Fitting an antibody Fv to a Rhodococcus SCP2 domain

The binder covers a surface where helices, a connecting loop and an exposed strand edge meet on the SCP2 sterol-binding domain-containing protein of Rhodococcus erythropolis. All structures and effects on binding described here come from computational prediction, not from laboratory measurement.

Target sequence: MRNALSNSAPPAVIEFTIDGSTAVATVDRHNSAITPGRAQGEVNASIVTDSATLAAIVAGRVDLGGALESGQLRASGDDWVLLSLASALSQVAH

Starting design: VH: EVKLDETGGGLVQPGRPMKLSCVASGFTFNLKFINWVRQSPEKGLEWVAQILNPPNSSETYYSDSVKGRFTISRDDSKSSVYLQMNNLRVEDMGIYYCTGNDDYLVYWGQGTSVTVSS VL: DVVMTQTPLSLPVSLGDQASISCRSSQSLLLGKGDNFLRWYLQKPGQSPKVLIYKASNRASGVPDRFSGSGSGTDFTLKISRVEAEDLGVYFCSQSFQQPATFGGGTKLEIK

This is the structural model for those sequences.
Amino acid sequence: MRNALSNSAPPAVIEFTIDGSTAVATVDRHNSAITPGRAQGEVNASIVTDSATLAAIVAGRVDLGGALESGQLRASGDDWVLLSLASALSQVAH
Amino acid sequence: EVKLDETGGGLVQPGRPMKLSCVASGFTFNLKFINWVRQSPEKGLEWVAQILNPPNSSETYYSDSVKGRFTISRDDSKSSVYLQMNNLRVEDMGIYYCTGNDDYLVYWGQGTSVTVSS
Amino acid sequence: DVVMTQTPLSLPVSLGDQASISCRSSQSLLLGKGDNFLRWYLQKPGQSPKVLIYKASNRASGVPDRFSGSGSGTDFTLKISRVEAEDLGVYFCSQSFQQPATFGGGTKLEIK
């Protein structure tokens, strides 16, 4: 995730909704922060899924692309942010 | 075998309401996101609305062209999804399909025709 | 929204010809490990669309091997090596990688 951001780019703001509960991740090259609740402004990406799907992704049983195509996860936003997130989730599964 | 069956279409005057139904079988309906997609000669295939599964609080999403006029809902005990269409416009006419994913495939019903004419 | 552009809009052919249909997306559909999240559908007359190809190049079960998909990123092609009468209808490309799902305008494959 961090490696996808340039030194001069603003932080990526990602809204996650898991089982109906929302949190916002703010990620830049050196830092990440997670705050509960909905984003106050515009977001770079929005991810909606359930905890069972997320667990399957983290365990490596399903990748992000598979979850999207099977209708288990909804994603929208900037393509570079979504690509960076896919890479980060793949690293966690290992 | 996955089956989706749309009903409720027909002829309606502009400004009037109509309710479509979709009954599903052959997959785990209560775990699926369900969509309505419409087809017209002028605009082709257009996504209309989506309802998420109950673990995602059955959240709903709408295209800008129908937001505020259409409501998607689901009844998982009947394996059914509904589309309440209010204040119908001529631009809304077409064949309406419900769709659901299973793995990498997308299943479509046979469609139900909506004609909006004075 | 991801815009999907298909060409040609109409493709008249003789039986046995090769046919080629192009689809272009306004954003890349390539994710992660090189998977391209594009589907091709065929809608035969009087029927609903059915998936022919998923992930740009994988044939759905029961689809004959004369159908092949190729391409990556934003440019995709569907080829039919020898057109048969049952192949007639309208072909659509589609993405649902980024919501909302969007569709190409369609290509009508018809006999000359």

The binder's heavy and light chains carry the prefixes H: and L:, and target residues carry none. Numbering runs sequentially along each chain, without an antibody scheme. At the start, the heavy chain lies over Val48 to Asp50 and the loop around Gly71. The light chain covers Leu68, Leu82 and Leu83, pairs with the backbone of Ala75, and makes a salt bridge from L:Arg39 to Glu69.

1. H:Asn56 hydrogen-bonds to the Asp50 backbone, L:Lys33 grazes Asp63, and L:Gln98 and L:Gln99 bond to the backbone at Gly77 and Ala75. Do H:Asn56→Asp, L:Lys33→Asn, L:Gln98→Phe and L:Gln99→Thr together weaken the interaction? Yes, the predicted interaction weakens, and no reliable pose emerges. A negative charge near Asp50 or a disturbed strand edge could be responsible.

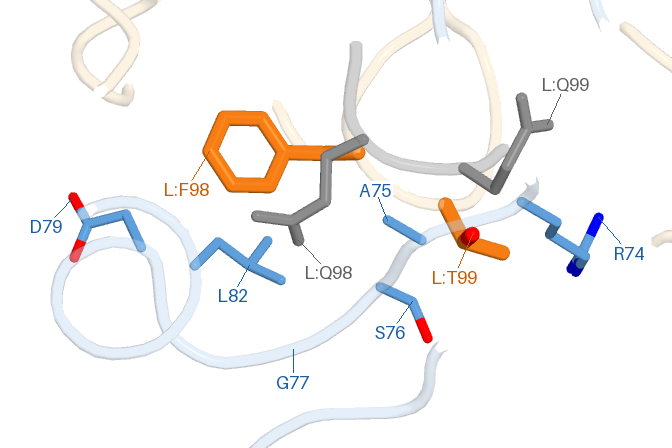
L:Gln98→Phe and L:Gln99→Thr on the earlier pose near Arg74 to Gly77, with old side chains gray, new ones orange and target residues blue. Throughout, dashed lines are the polar contacts of just the one model drawn; the text follows the consensus of the predictions, so the two can differ.

2. L:Leu31 rests against Leu83 and Ala86. How does L:Leu31→Met change binding? It leaves predicted binding about as it is, and the mutation is not kept. Methionine contacts Leu64 instead, while L:Gln27 picks up Asp79. This nonpolar patch seems to accept either side chain.

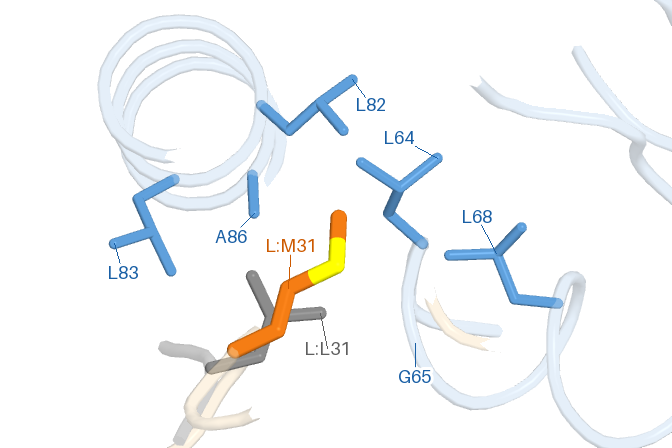
L:Leu31→Met among Leu64, Leu68, Leu83 and Ala86.

3. Does H:Asn56→Lys, replacing a side chain that touches Thr49 and Asp50, undermine what the best design so far does well? Yes, it undermines predicted binding, and the binder's placement becomes uncertain. Although lysine could complement Asp50 in charge, a short amide probably suits the backbone hydrogen bond better.

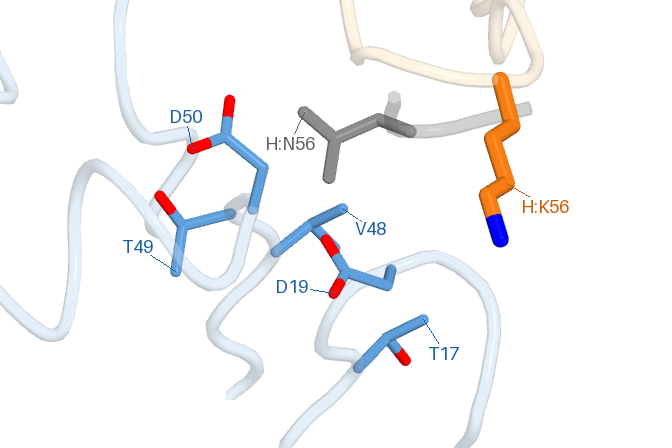
H:Asn56→Lys laid onto the earlier pose beside Val48, Thr49 and Asp50.

4. H:Asn53 only brushes Asp50. Does H:Asn53→Tyr weaken the interaction? Yes, the modelled interaction is weaker, with no dependable pose. The loop may lack room for a ring, but so faint an original contact explains little.

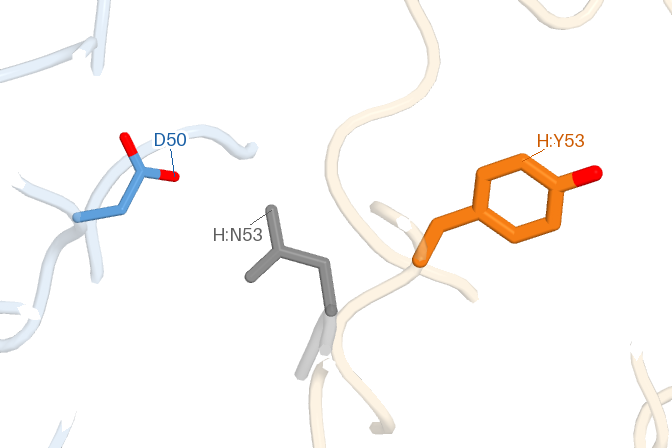
H:Asn53→Tyr on the earlier pose, next to Asp50.

5. What does H:Asn53→Arg, at the same position on the fringe of Asp50, do to binding? It erodes predicted binding and leaves the new contacts unresolved. Since two large side chains of different chemistry both lose, asparagine may matter for the loop's own shape.

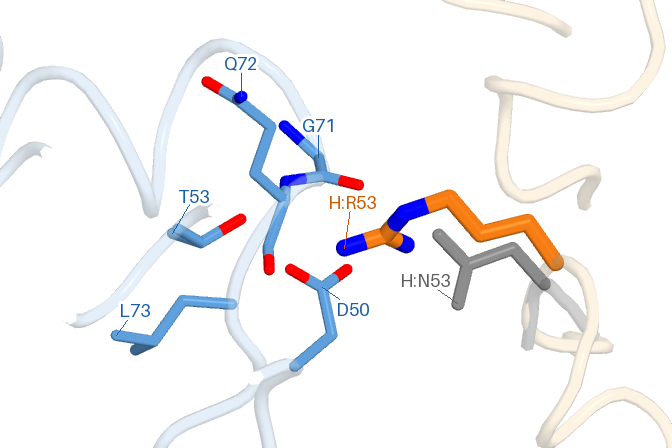
H:Asn53→Arg on the earlier pose, with Asp50, Thr53 and Gln72.

6. H:Phe33 covers Gly71 to Leu73, L:Leu31 meets Leu83 and Ala86, L:Phe37 lies on Gly65 and Glu69, and L:Gln99 runs along Arg74 and Ala75. Do H:Phe33→Asn, L:Leu31→His, L:Phe37→Thr and L:Gln99→Ser undermine this fit? Yes, computed binding suffers, and no trustworthy arrangement appears. Making three hydrophobic residues polar plausibly gives up useful burial, though no single mutation can be blamed.

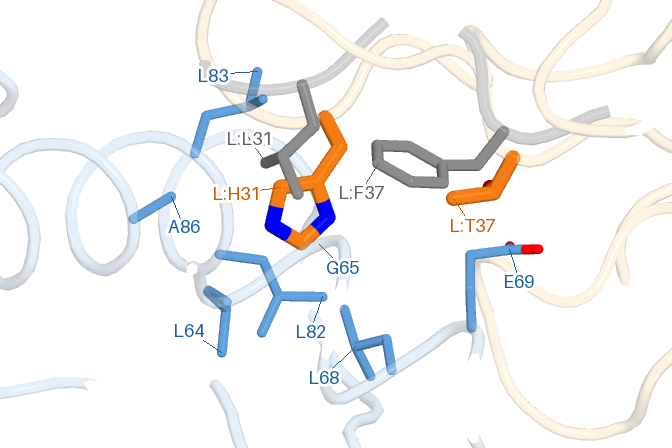
L:Leu31→His and L:Phe37→Thr on the earlier pose near Gly65, Glu69, Leu83 and Ala86.

7. L:Leu30 skims Leu83, L:Ser96 has no lasting target contact, L:Phe97 presses on Leu68, and L:Gln99 holds Arg74 and Ala75. Do L:Leu30→Pro, L:Ser96→Pro, L:Phe97→Gly and L:Gln99→Met weaken the interaction? Yes, it is predicted to weaken, and the pose is in doubt. Two prolines and a glycine introduced at once may reshape the light-chain loops, and glycine leaves no side chain to cover Leu68.

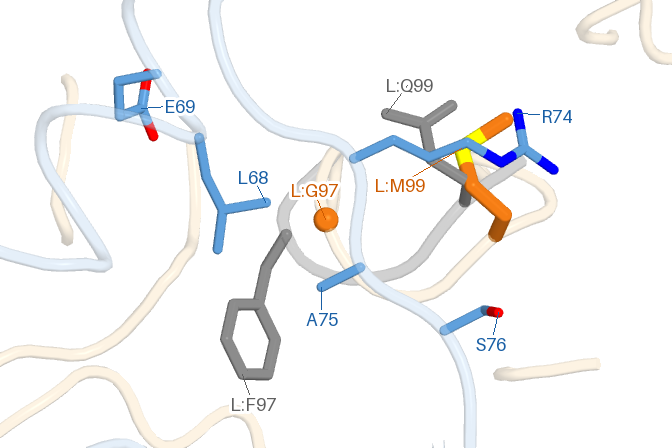
L:Gln99→Met and L:Phe97→Gly with Leu68, Arg74 and Ala75.

8. H:Asn101 hydrogen-bonds to the Glu69 backbone and touches Ser70. How does H:Asn101→Asp change binding? It lowers predicted binding, with no settled pose. Aspartate is nearly the same size, so chemistry is the likely cause: it cannot donate a hydrogen bond to a backbone carbonyl, and it brings negative charge close to Glu69.

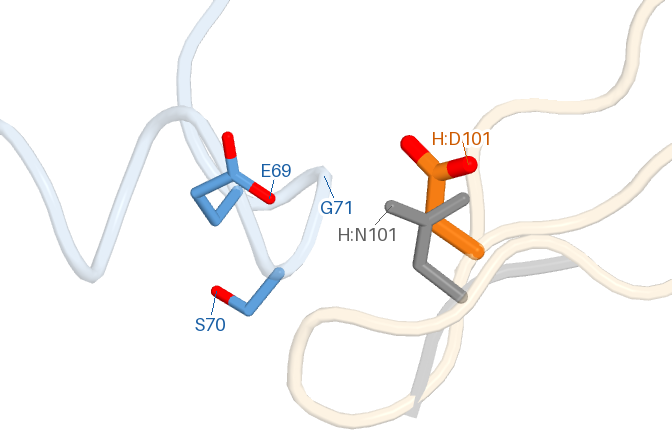
H:Asn101→Asp beside Glu69, Ser70 and Gly71.

9. H:Gln50 hydrogen-bonds to Arg74, H:Asn101 bonds to the Glu69 backbone, and L:Leu31 sits on Leu83 and Ala86. Do H:Gln50→Met, H:Asn101→Arg and L:Leu31→Pro undermine the best design so far? Yes, expected binding falls, and the binder cannot be placed reliably. Replacing two hydrogen-bonding amides may be costly, as may constraining the light-chain loop.

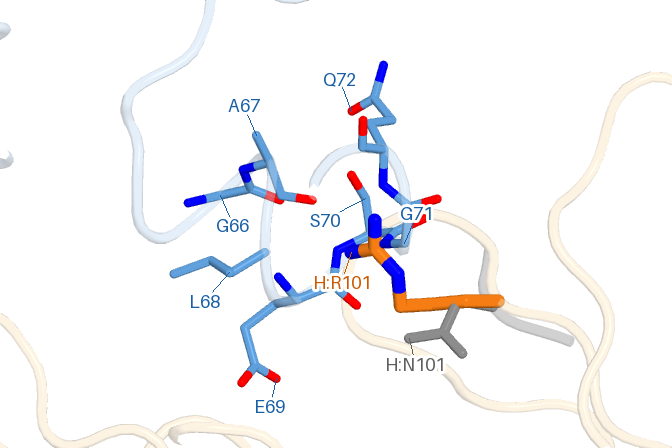
H:Asn101→Arg on the earlier pose along Gly66 to Gln72.

10. Does L:Phe97→Leu, which removes the ring lying against Leu68, weaken the interaction? No, the predicted interaction tightens, and this variant replaces the starting design as the best design so far. The leucine only grazes Leu68 and Ala75. Elsewhere, the L:Ser28 backbone gains a hydrogen bond to Asp79, L:Leu31 moves from Leu83 to Leu82, and L:Arg39 loses its bond to the Glu69 backbone. The smaller side chain may let the neighbouring loop settle more favorably.

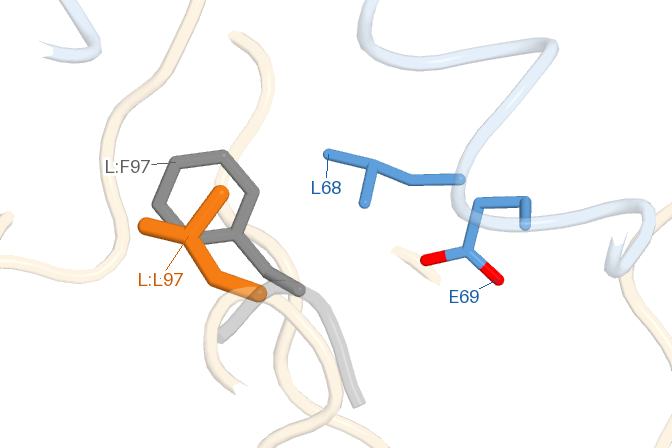
L:Phe97→Leu next to Leu68 and Glu69.

11. H:Leu52 contacts Val48, L:Phe37 covers Gly65 and Glu69, and L:Ser96 now hydrogen-bonds to Glu69. How do H:Leu52→Pro, L:Phe37→Leu and L:Ser96→Pro change binding? They boost predicted binding, and all three are carried forward. L:Leu37 fits against Gly65 and Leu68, while both prolines touch the target only lightly. H:Lys32 gains a salt bridge to Asp50, which H:Pro55 leaves, and H:Phe33 trades Gln72 for Val48. Less bulk may allow a better overall fit, but the credit belongs to the set, and L:Ser96→Pro also appears in the losing step 7.

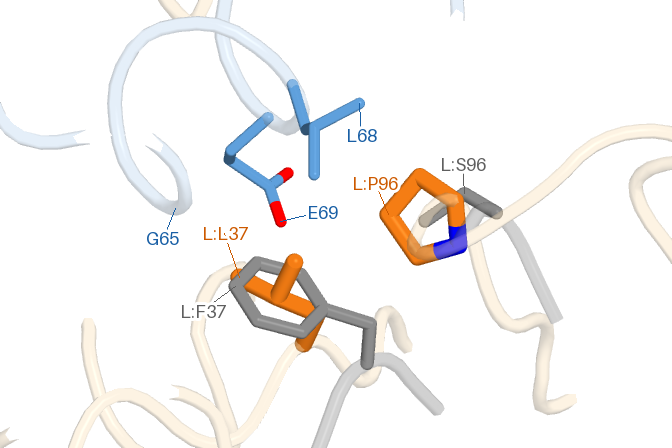
L:Phe37→Leu and L:Ser96→Pro with Gly65, Leu68 and Glu69.

12. H:Lys32 engages Asp50 and Gln72, H:Asp103 pairs backbone to backbone with Ser70, and L:Leu97 brushes Leu68 and Ala75. Do H:Lys32→Arg, H:Asp103→Leu and L:Leu97→Phe undermine this arrangement? Yes, predicted binding drops sharply. The restored phenylalanine reaches Leu68, Leu82 and Leu83, but H:Arg32 makes no salt bridge and H:Leu103 loses the backbone bond. Those polar losses may outweigh the added packing, and step 10 suggests that the ring is no advantage anyway.

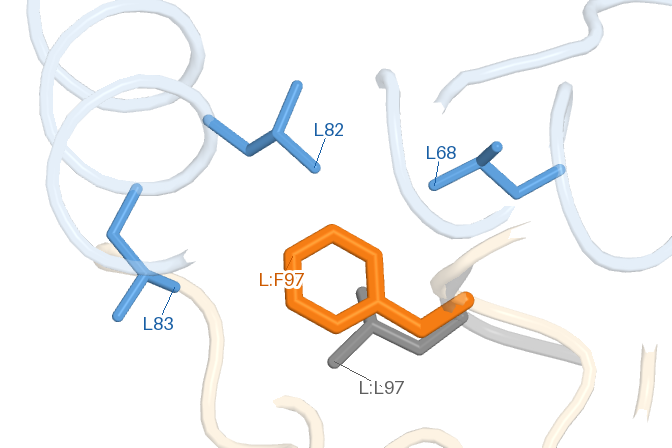
L:Leu97→Phe among Leu68, Leu82 and Leu83.

13. H:Asn101 and H:Asp103 bond to the backbone at Glu69 and Ser70, H:Tyr104 leans on Glu69, and L:Pro96 skims Leu68 and Glu69. Do H:Asn101→Glu, H:Asp103→Leu, H:Tyr104→Ser and L:Pro96→Thr weaken the interaction? Yes, the computed interaction is far weaker, with no credible pose. An added acid and a missing aromatic ring near Glu69 are both plausible causes.

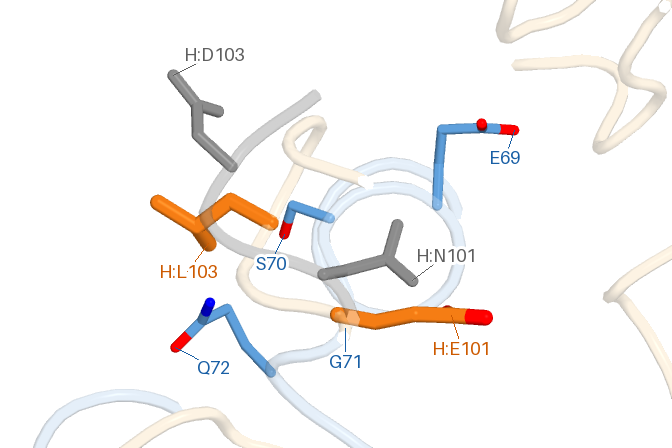
H:Asn101→Glu and H:Asp103→Leu on the earlier pose along Glu69 to Gln72.

14. L:Gln99 lies against Arg74 and shares a backbone hydrogen bond with Ala75. What does L:Gln99→Thr alone do to binding? It severely erodes predicted binding and leaves the pose undetermined. Threonine is shorter and branches next to the backbone, so it may lose the reach along Arg74 and disturb the strand pairing. The same mutation may have contributed to the loss in step 1.

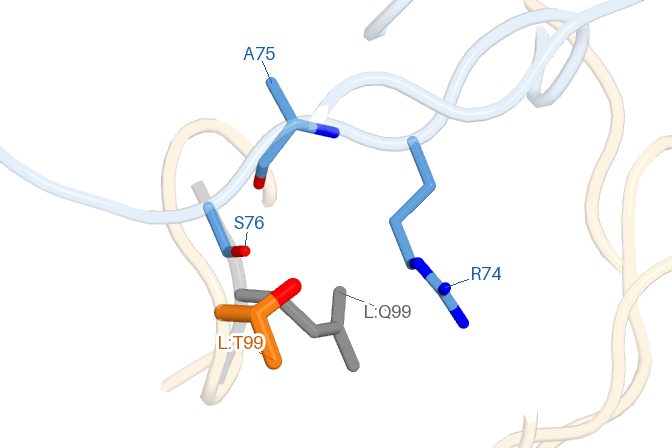
L:Gln99→Thr on the earlier pose beside Arg74, Ala75 and Ser76.

15. H:Asn56 now bonds to the backbone at Gly20 and Thr49, while H:Asn101 and H:Tyr104 hold Glu69. Do H:Asn56→Gly, H:Asn101→Gln and H:Tyr104→Arg undermine the best design so far? Yes, modelled binding is much poorer, and no firm placement results. Glycine cannot make side-chain hydrogen bonds, glutamine may overshoot its partner, and arginine lacks the ring, but their separate effects are unknown.

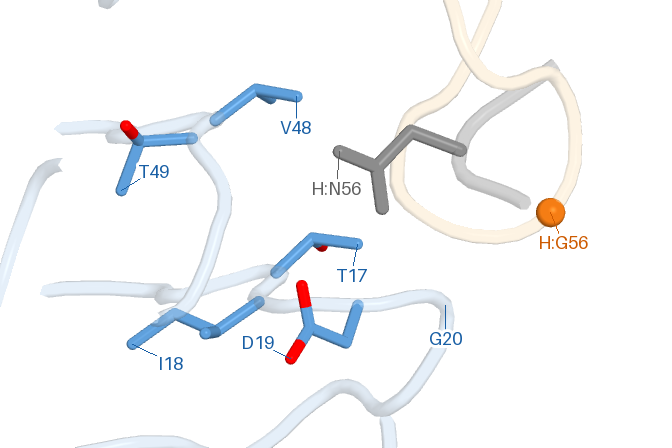
H:Asn56→Gly on the earlier pose near Gly20, Val48 and Thr49.

16. H:Glu59 makes a salt bridge to Arg38, touches Thr17 and Val48, and bonds through its backbone to Arg74, despite lying near the like-charged Glu15. L:Tyr54 contacts Glu69, and L:Leu97 grazes Leu68 and Ala75. Do H:Glu59→Asp, L:Tyr54→Glu and L:Leu97→Ala weaken the interaction? Yes, the predicted loss is large, and the pose is unreliable. The shorter acid may fall short of Arg38, L:Glu54 may repel Glu69, and alanine may leave a gap.

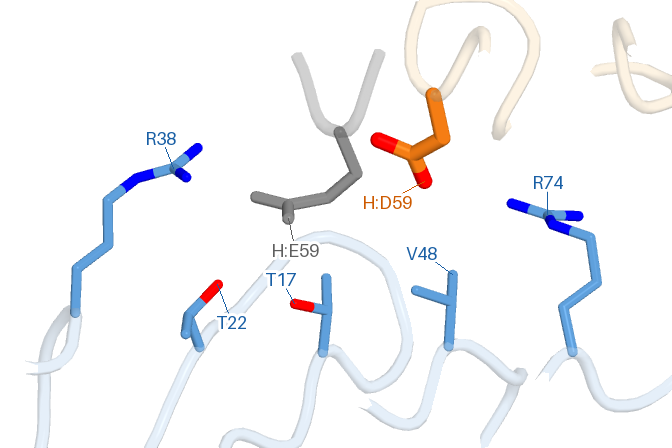
H:Glu59→Asp with Thr17, Arg38, Val48 and Arg74.

17. H:Phe33 contacts Val48, Gly71, Leu73 and Arg74, H:Pro55 meets Asp19 and Gly20, L:Gly32 has no regular target partner, and L:Tyr54 touches Glu69. How do H:Phe33→Leu, H:Pro55→Asn, L:Gly32→Val and L:Tyr54→His change binding? They improve predicted binding, and all four are kept. The pose shifts, placing H:Leu33 over Ser70 to Gln72 and L:Val32 against Ala86 and Ser90, while H:Asn55 and L:His54 make no lasting contact. H:Tyr104 gains hydrogen bonds to Asp63 and the Gly66 backbone. The new contacts seem to outweigh losing the H:Lys32 salt bridge and the H:Asn56 bond to Gly20, although no one mutation can claim the gain.

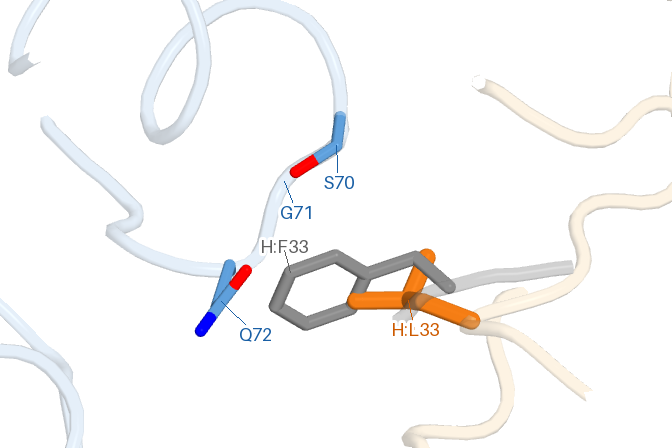
H:Phe33→Leu beside Ser70, Gly71 and Gln72, with the old binder laid onto the new pose.

The design from step 17 is the best overall, combining the mutations of steps 10, 11 and 17. It is predicted to bind far better than the starting design, with moderate confidence in the modelled interface.

Final design: VH: EVKLDETGGGLVQPGRPMKLSCVASGFTFNLKLINWVRQSPEKGLEWVAQIPNPNNSSETYYSDSVKGRFTISRDDSKSSVYLQMNNLRVEDMGIYYCTGNDDYLVYWGQGTSVTVSS VL: DVVMTQTPLSLPVSLGDQASISCRSSQSLLLVKGDNLLRWYLQKPGQSPKVLIHKASNRASGVPDRFSGSGSGTDFTLKISRVEAEDLGVYFCSQPLQQPATFGGGTKLEIK

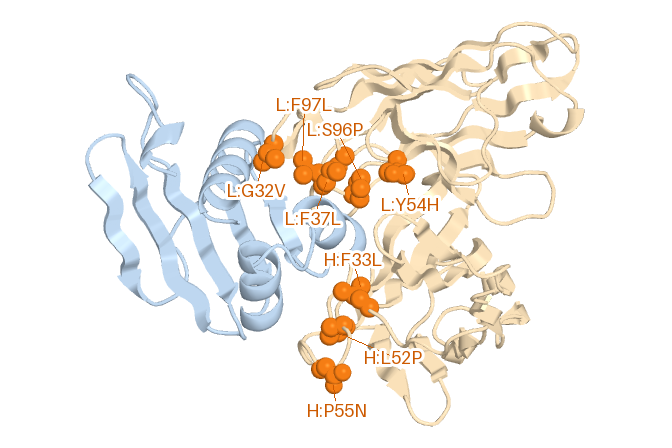
The whole final complex, with the target pale blue, the binder pale orange and side chains that differ from the start as orange spheres.

On the target's helices, the predictions favor medium-sized aliphatic side chains. L:Leu30, L:Leu31, L:Val32 and L:Leu37 together cover Leu64, Gly65, Leu68, Leu83 and Ala86. Leucine outperforms phenylalanine at L:97 on its own, whereas the same exchange at L:37 and H:33 is supported only within combinations.

Along the strand edge, they favor long, neutral amides: L:Gln98 at Ser76 and Gly77, and especially L:Gln99 at Arg74 and Ala75. H:Gln50 and H:Tyr61 also hold Arg74, and L:Gln27 and L:Ser28 reach Asp79. Around Glu69, the favored design keeps a positive charge at L:Arg39, a hydrogen-bonding aromatic at H:Tyr104 and a small amide at H:Asn101, which ends up against Ser70. Near Asp50, asparagine fares best among the residues tried at H:53 and H:56.

The predictions argue against adding acids near Glu69, shortening L:Gln99, making several hydrophobic contacts polar at once, and placing long, positively charged side chains at H:53 or H:56 merely because Asp50 is close.